Engineer: The target is a carboxypeptidase regulatory-like domain-containing protein from Planctomycetia.

Target sequence: MKRFIWTTIPYLFLVALLTGCGQAGPETGQVSGTVTYNGKTLPAGTIVFIPEKEGSLTAYAEIQEDGTYVAGTEAFGPGVPLGKHRVMISAFIDHGPEKPVEAILPEKFSSDRKSGLTVDVEPGDNVVDFPL

Starting minibinder: GAEELKERIKEYVEMFKNGEGDPVETAKNIVGLFLELYEELKNAKKVLRLATDVFVVVMRNVDDEKESREVTMYFNLLFKRLRKLEREEEAANQ

Backbone model:
Amino acid sequence: MKRFIWTTIPYLFLVALLTGCGQAGPETGQVSGTVTYNGKTLPAGTIVFIPEKEGSLTAYAEIQEDGTYVAGTEAFGPGVPLGKHRVMISAFIDHGPEKPVEAILPEKFSSDRKSGLTVDVEPGDNVVDFPL
Amino acid sequence: GAEELKERIKEYVEMFKNGEGDPVETAKNIVGLFLELYEELKNAKKVLRLATDVFVVVMRNVDDEKESREVTMYFNLLFKRLRKLEREEEAANQ
């Protein structure tokens, strides 16, 4: 009896299933909220979410004039990968080309090592405020 | 080309990691190279992704408060410029 055909077919089929499933991207949660400093909303700035999980992508948010943000752009994709992130926030006011840019935040918030800011992203909606 | 510009950016990033040179001047050079990279690629989304990854590494390697503030300023001006270019590219593709 010849059984070598049966043993090779199951193995090859299993490998094909694994490669087909490898197209799934990282799961994400939606992250939004408000950034304040000394009780006042920030009118501009950048938030970067640095995942602690190796292989996950950084995420980005732009702070709107009303101090709100929604994480994700065309460049970074929608949402933020699930899990724990270190966060860094930088905020500057641009008064136009003839004036210096005005820093709004202490410099420590511009480093994920110094900011002390973290978030743990869950599936679905995450409302995360940064009272600085 | 674009790959040469990326390699030059990597060399400046290594200067930050090694504590070599003036952090503010090195950051200005990196920002300038990202603007040149945009002119080569004409893809603000790709440049913004790369610039963000570089920014994270750079800020881990600047300890002086004044220098950290100045480096952050140059990168945020770059981000403002790239975000504007990204919006213009999106509008042009409609």

Analyst: Every structure and every effect on binding here is predicted by a model, not measured.

Engineer: With the starting binder as the template, what do F55I and R60W in helix 3 do?

Analyst: Binder Phe55 rests on target Met88, while binder Arg60 forms a salt bridge with target Asp112 and lies against the like-charged Arg113. Computed binding goes down sharply, so the template stays. The candidate cannot be placed reliably on the target, leaving no contacts to interpret. Losing the ring or the salt bridge could matter, but neither mutation is isolated.

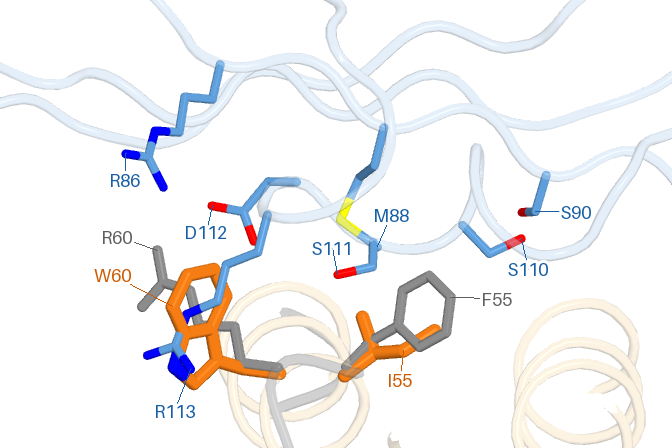
F55I and R60W are laid onto the template's pose near target Met88, Asp112 and Arg113, with old side chains gray, new ones orange and target residues blue. Each close-up shows one of several predicted models, with close polar atoms joined by dashes; the discussion ignores those that don't recur across predictions.

Engineer: What about N76Y in helix 4?

Analyst: Binder Asn76 hydrogen-bonds to target Ser90 and touches target Phe92. Computed binding goes up a great deal, and this candidate becomes the template. Tyrosine gives up the hydrogen bond but lies against target Phe92 and Val101, probably supplying nonpolar contact that the starting interface lacks.

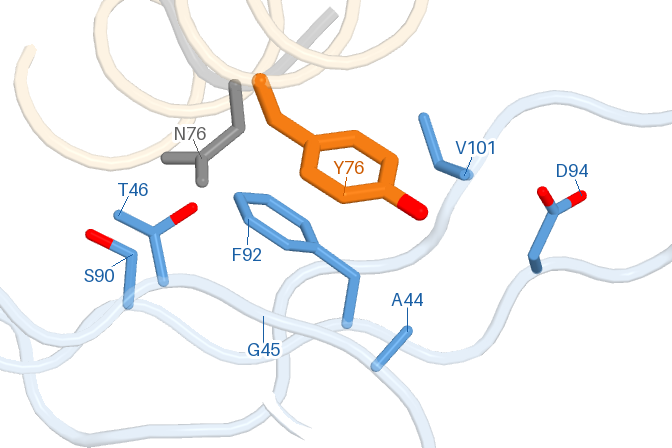
N76Y is shown with target Ser90, Phe92 and Val101.

Engineer: How does shortening an acid with E86D fare?

Analyst: Binder Glu86 touches target Glu74 and hydrogen-bonds to the backbone of target Ala75. Computed binding hardly moves, and the template keeps glutamate. Aspartate loses that bond and sits near the negative charge of Glu74. Either the bond is worth little, or packing gained elsewhere offsets its loss.

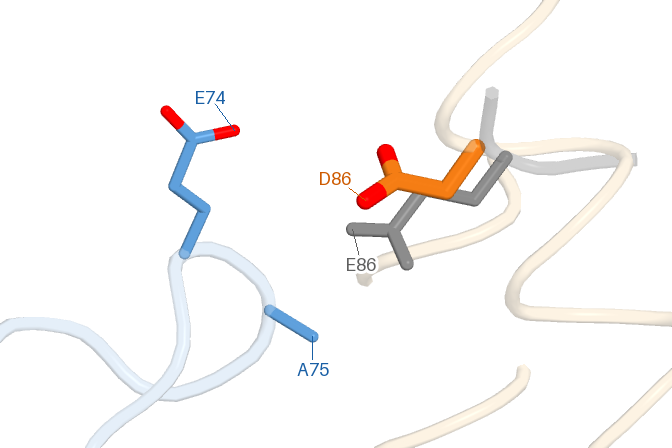
E86D appears beside target Glu74 and Ala75.

Engineer: What happens with T72D and R83F together in helix 4?

Analyst: Binder Thr72 only grazes target Ser90, Phe92 and Ser110. Binder Arg83 makes a salt bridge with target Glu62 and touches target Thr73. The pair sends computed binding up, and both enter the template. Asp72 hydrogen-bonds to Ser90 and settles against Phe92 and Ser110, while Phe83 meets target Thr46, Tyr60 and Glu62. Helix 3 also gains contact with target Tyr60 and loses it with target Phe76. The new hydrogen bond, the packing around Tyr60 or both may be responsible.

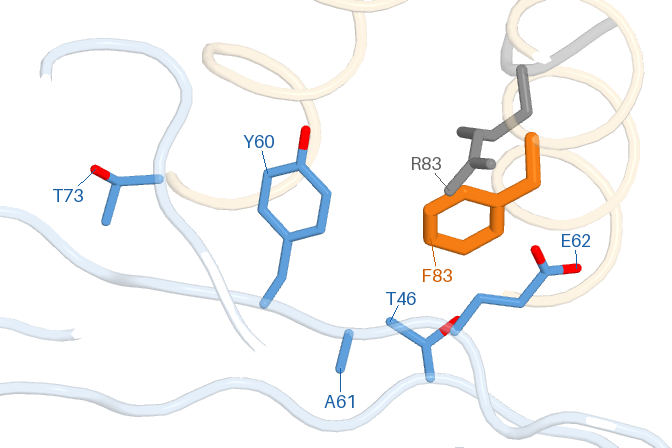
R83F is drawn with target Thr46, Tyr60 and Glu62.

Engineer: And reversing a charge in helix 3 with K45D?

Analyst: Binder Lys45 lies against target Glu74. Computed binding stays about level, so the mutation is left out. Aspartate hydrogen-bonds to target Tyr60 instead, which looks like an even trade.

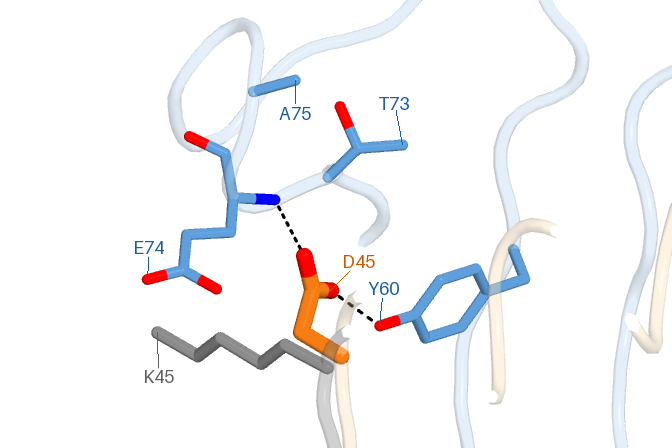
K45D is shown near target Tyr60 and Glu74.

Engineer: What comes of combining Y76R and L77V?

Analyst: Binder Tyr76 now touches target Gly45, Ala91 and Phe92 and hydrogen-bonds to the Phe92 backbone. Binder Leu77 contacts target Val101. Computed binding goes far down, and neither mutation is kept. Arginine still reaches Gly45 and Phe92 but loses Ala91 and the backbone bond, while valine has no consistent target contact. A charge may be costly on this largely nonpolar patch, though this candidate cannot separate the mutations.

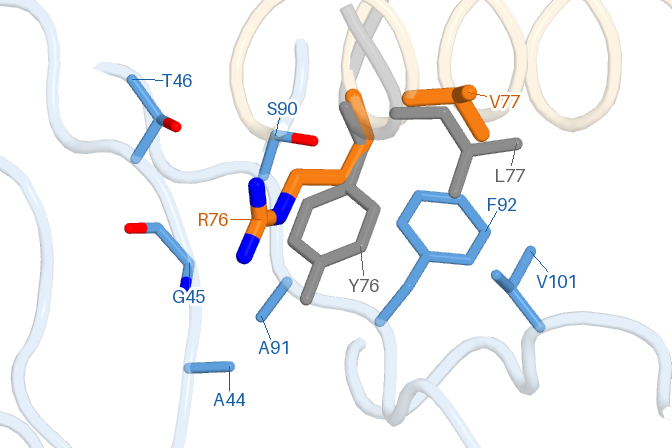
Y76R and L77V appear with target Gly45, Ala91, Phe92 and Val101.

Engineer: Does adding a hydroxyl through F55Y change anything?

Analyst: Binder Phe55 sits against target Val48, Met88 and Ser90. There is no real change in computed binding, and phenylalanine stays. Tyrosine retains the Val48 and Met88 contacts, so the shared ring probably does the same job.

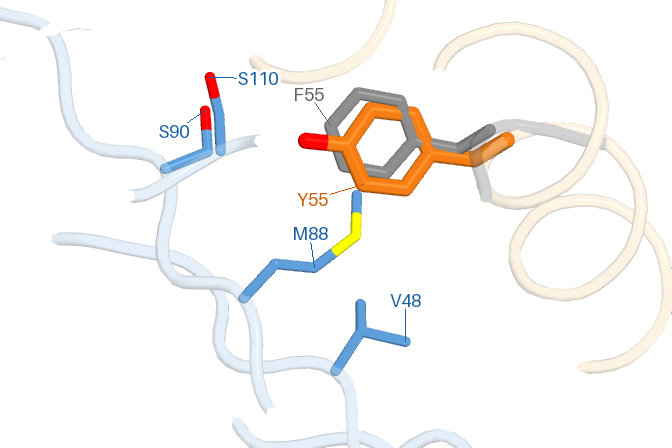
F55Y is drawn among target Val48, Met88 and Ser90.

Engineer: How about a larger side chain with L77F?

Analyst: Binder Leu77 touches target Val101. Computed binding is much the same, so the template is unchanged. Phenylalanine reaches target Asp94 as well as Val101, but binder Lys80 loses its salt bridge with Asp94. The gain and loss may cancel.

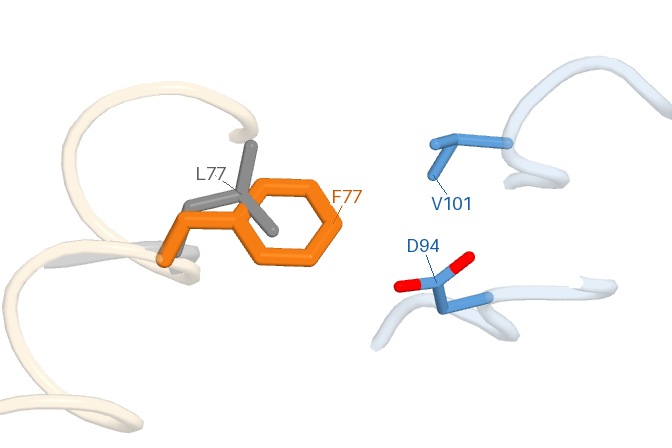
L77F is shown beside target Asp94 and Val101.

Engineer: Back in helix 3, what do R49Q and T52I do?

Analyst: Binder Arg49 hydrogen-bonds to the side chain and backbone of target Thr58 and touches target Glu74. Binder Thr52 lies on target Val48 and Tyr60. Computed binding goes up, making this candidate the template. Gln49 hydrogen-bonds to the backbones of Thr58 and Glu74, and Ile52 keeps threonine's partners, although binder Asp53 loses its bond to Thr58. Isoleucine plausibly suits those hydrophobic neighbours better, but glutamine's backbone bonds could contribute too.

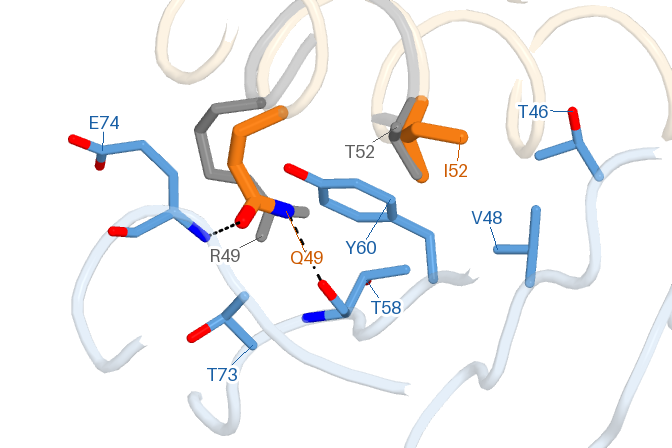
R49Q and T52I appear with target Val48, Thr58, Tyr60 and Glu74.

Engineer: What if the same positions take Q49Y and I52K?

Analyst: Binder Gln49 holds those backbone bonds, and binder Ile52 covers target Val48 and Tyr60. With this pair computed binding goes down, so both are set aside. Tyrosine touches target Glu74 without the hydrogen bonds. Lysine leaves Val48, stays on Tyr60 and hydrogen-bonds to target Thr58. The cost may come from the missing backbone bonds, a charge at a hydrophobic site, or both.

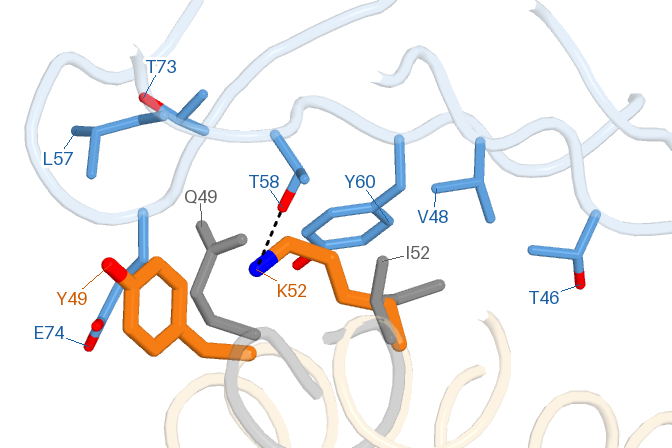
Q49Y and I52K are drawn near target Val48, Thr58, Tyr60 and Glu74.

Engineer: How does the candidate with S68A and M73Q in helix 4 compare?

Analyst: Binder Ser68 hydrogen-bonds to target Glu107, and binder Met73 leans on target Phe92 and Val101. Computed binding holds steady, and neither is adopted. Alanine touches Glu107 without the bond, and glutamine keeps methionine's partners. That suggests the serine hydroxyl is dispensable and position 73 tolerates some polarity.

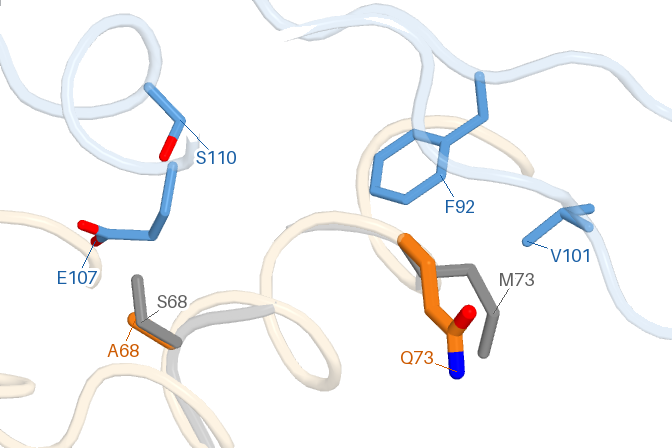
S68A and M73Q are shown with target Phe92, Val101 and Glu107.

Engineer: What does Y76N, restoring the starting residue, do on this template?

Analyst: Binder Tyr76 contacts target Ala91 and Phe92 and bonds to the Phe92 backbone. Computed binding is essentially unchanged, and tyrosine remains. Asparagine touches Phe92 and recovers its hydrogen bond to target Ser90, while binder Leu77 and Lys80 lose their contacts with target Val101 and Asp94. The contacts do not explain why tyrosine's earlier advantage disappears. Perhaps the mutations adopted since make the interface less dependent on it.

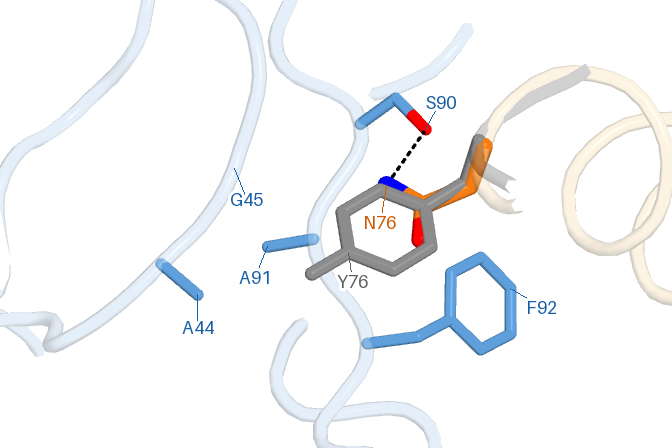
Y76N appears beside target Ser90, Ala91 and Phe92.

Engineer: And K45Q together with Y76F?

Analyst: Binder Lys45 touches target Glu74, and binder Tyr76 has its ring contacts and its bond to the backbone of target Phe92. Neither a clear rise nor a clear fall in computed binding follows, so the template stands. Glutamine still touches Glu74, and phenylalanine lies on target Gly45, Ala91 and Phe92. The lysine charge and tyrosine hydroxyl both seem optional here.

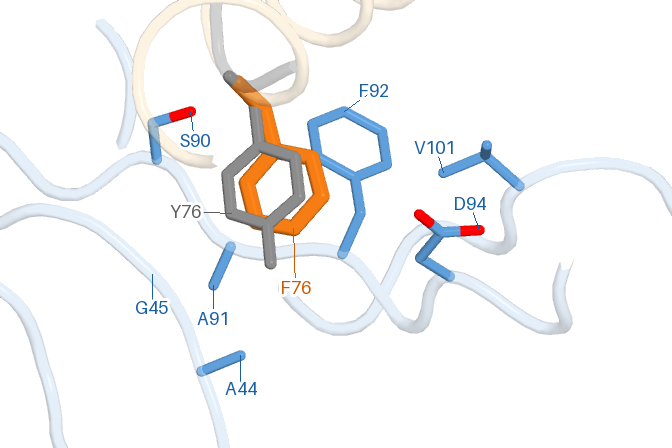
Y76F is drawn with target Gly45, Ala91 and Phe92.

Engineer: What happens when F55Y and Y76N come together?

Analyst: In this template, binder Phe55 rests on target Met88 and Ser90, and binder Tyr76 on target Ala91 and Phe92. Computed binding comes out about equal, and the pair is not carried forward. Tyr55 contacts target Val48 and Met88, while Asn76 bonds to Ser90 and touches Phe92. Each apparently preserves enough contact, as it does alone.

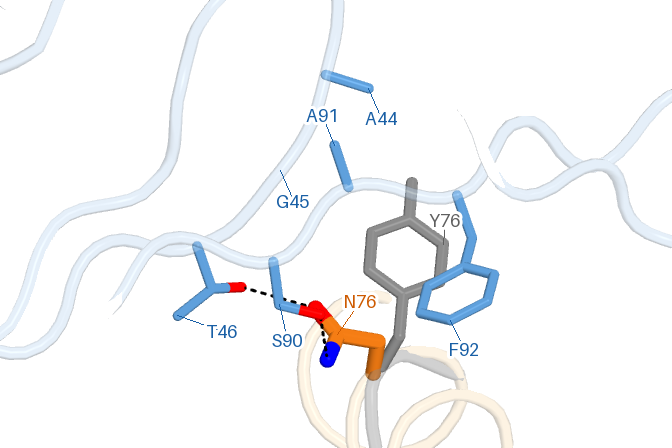
Y76N is shown near target Gly45, Ser90 and Phe92.

Engineer: What about L48A with R60Y in helix 3?

Analyst: Binder Leu48 touches target Tyr60, and binder Arg60 pairs with target Asp112 beside target Arg113. The mutations leave computed binding about where it is, and the template takes neither. Alanine only brushes the target's Tyr60. The binder's new tyrosine loses the salt bridge but lies against Arg113 and hydrogen-bonds to it through its own backbone. Relief from charge repulsion may balance the losses.

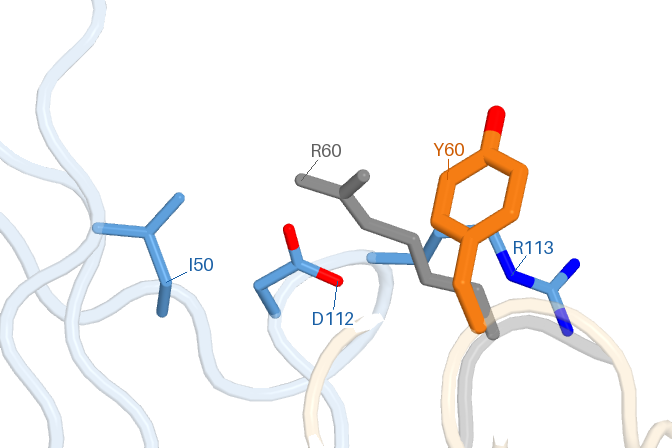
R60Y appears with target Ile50, Asp112 and Arg113.

Engineer: How does L77V fare on its own?

Analyst: Binder Leu77 rests against target Val101. Computed binding shows little change, so leucine stays. Valine scarcely reaches Val101, suggesting that this contact matters little. That points to Y76R as the likelier cause of the drop when the two are combined, although the templates differ.

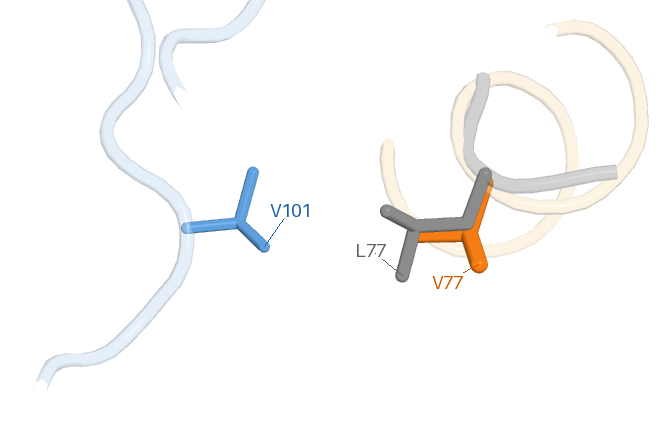
L77V is drawn beside target Val101.

Engineer: Which candidate ranks highest overall?

Analyst: It is the template carrying R49Q, T52I, T72D, N76Y and R83F. Its computed binding is far above that of the start, and its interface is predicted with confidence.

Final sequence: GAEELKERIKEYVEMFKNGEGDPVETAKNIVGLFLELYEELKNAKKVLQLAIDVFVVVMRNVDDEKESREVDMYFYLLFKRLFKLEREEEAANQ

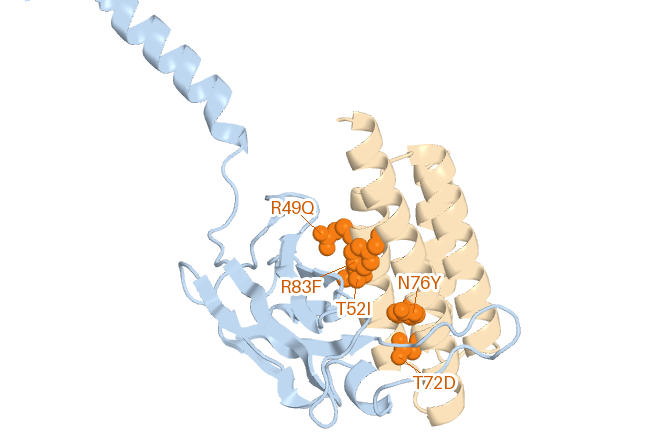
The whole final complex shows the target in pale blue and the binder in pale orange, with side chains that differ from the start as orange spheres.

Engineer: What does this target want from a binder?

Analyst: The predictions favor hydrophobic packing from helices 3 and 4, flanked by hydrogen bonds. Binder Ile52 and Phe83 cover the patch around target Thr46, Val48 and Tyr60. Binder Gln49 bonds to the target backbone at Thr58 and Glu74, and binder Asp72 to target Ser90 and Ser110. These four residues arrive in pairs, so their individual shares are unknown.

At binder position 76, the predictions favor an uncharged side chain against target Phe92. Tyrosine helps greatly on the starting binder, while phenylalanine or asparagine serves about as well on the final template. At binder position 55, either phenylalanine or tyrosine suits target Met88.

The combinations to avoid are F55I with R60W, Y76R with L77V, and Q49Y with I52K. By inference, it is safer to keep the ring at 55 and the backbone bonds from 49, and to keep positive charge away from 52 and 76. The mutations tried at binder positions 45, 48, 68, 73 and 86, and the single mutations at 77, make little difference to computed binding.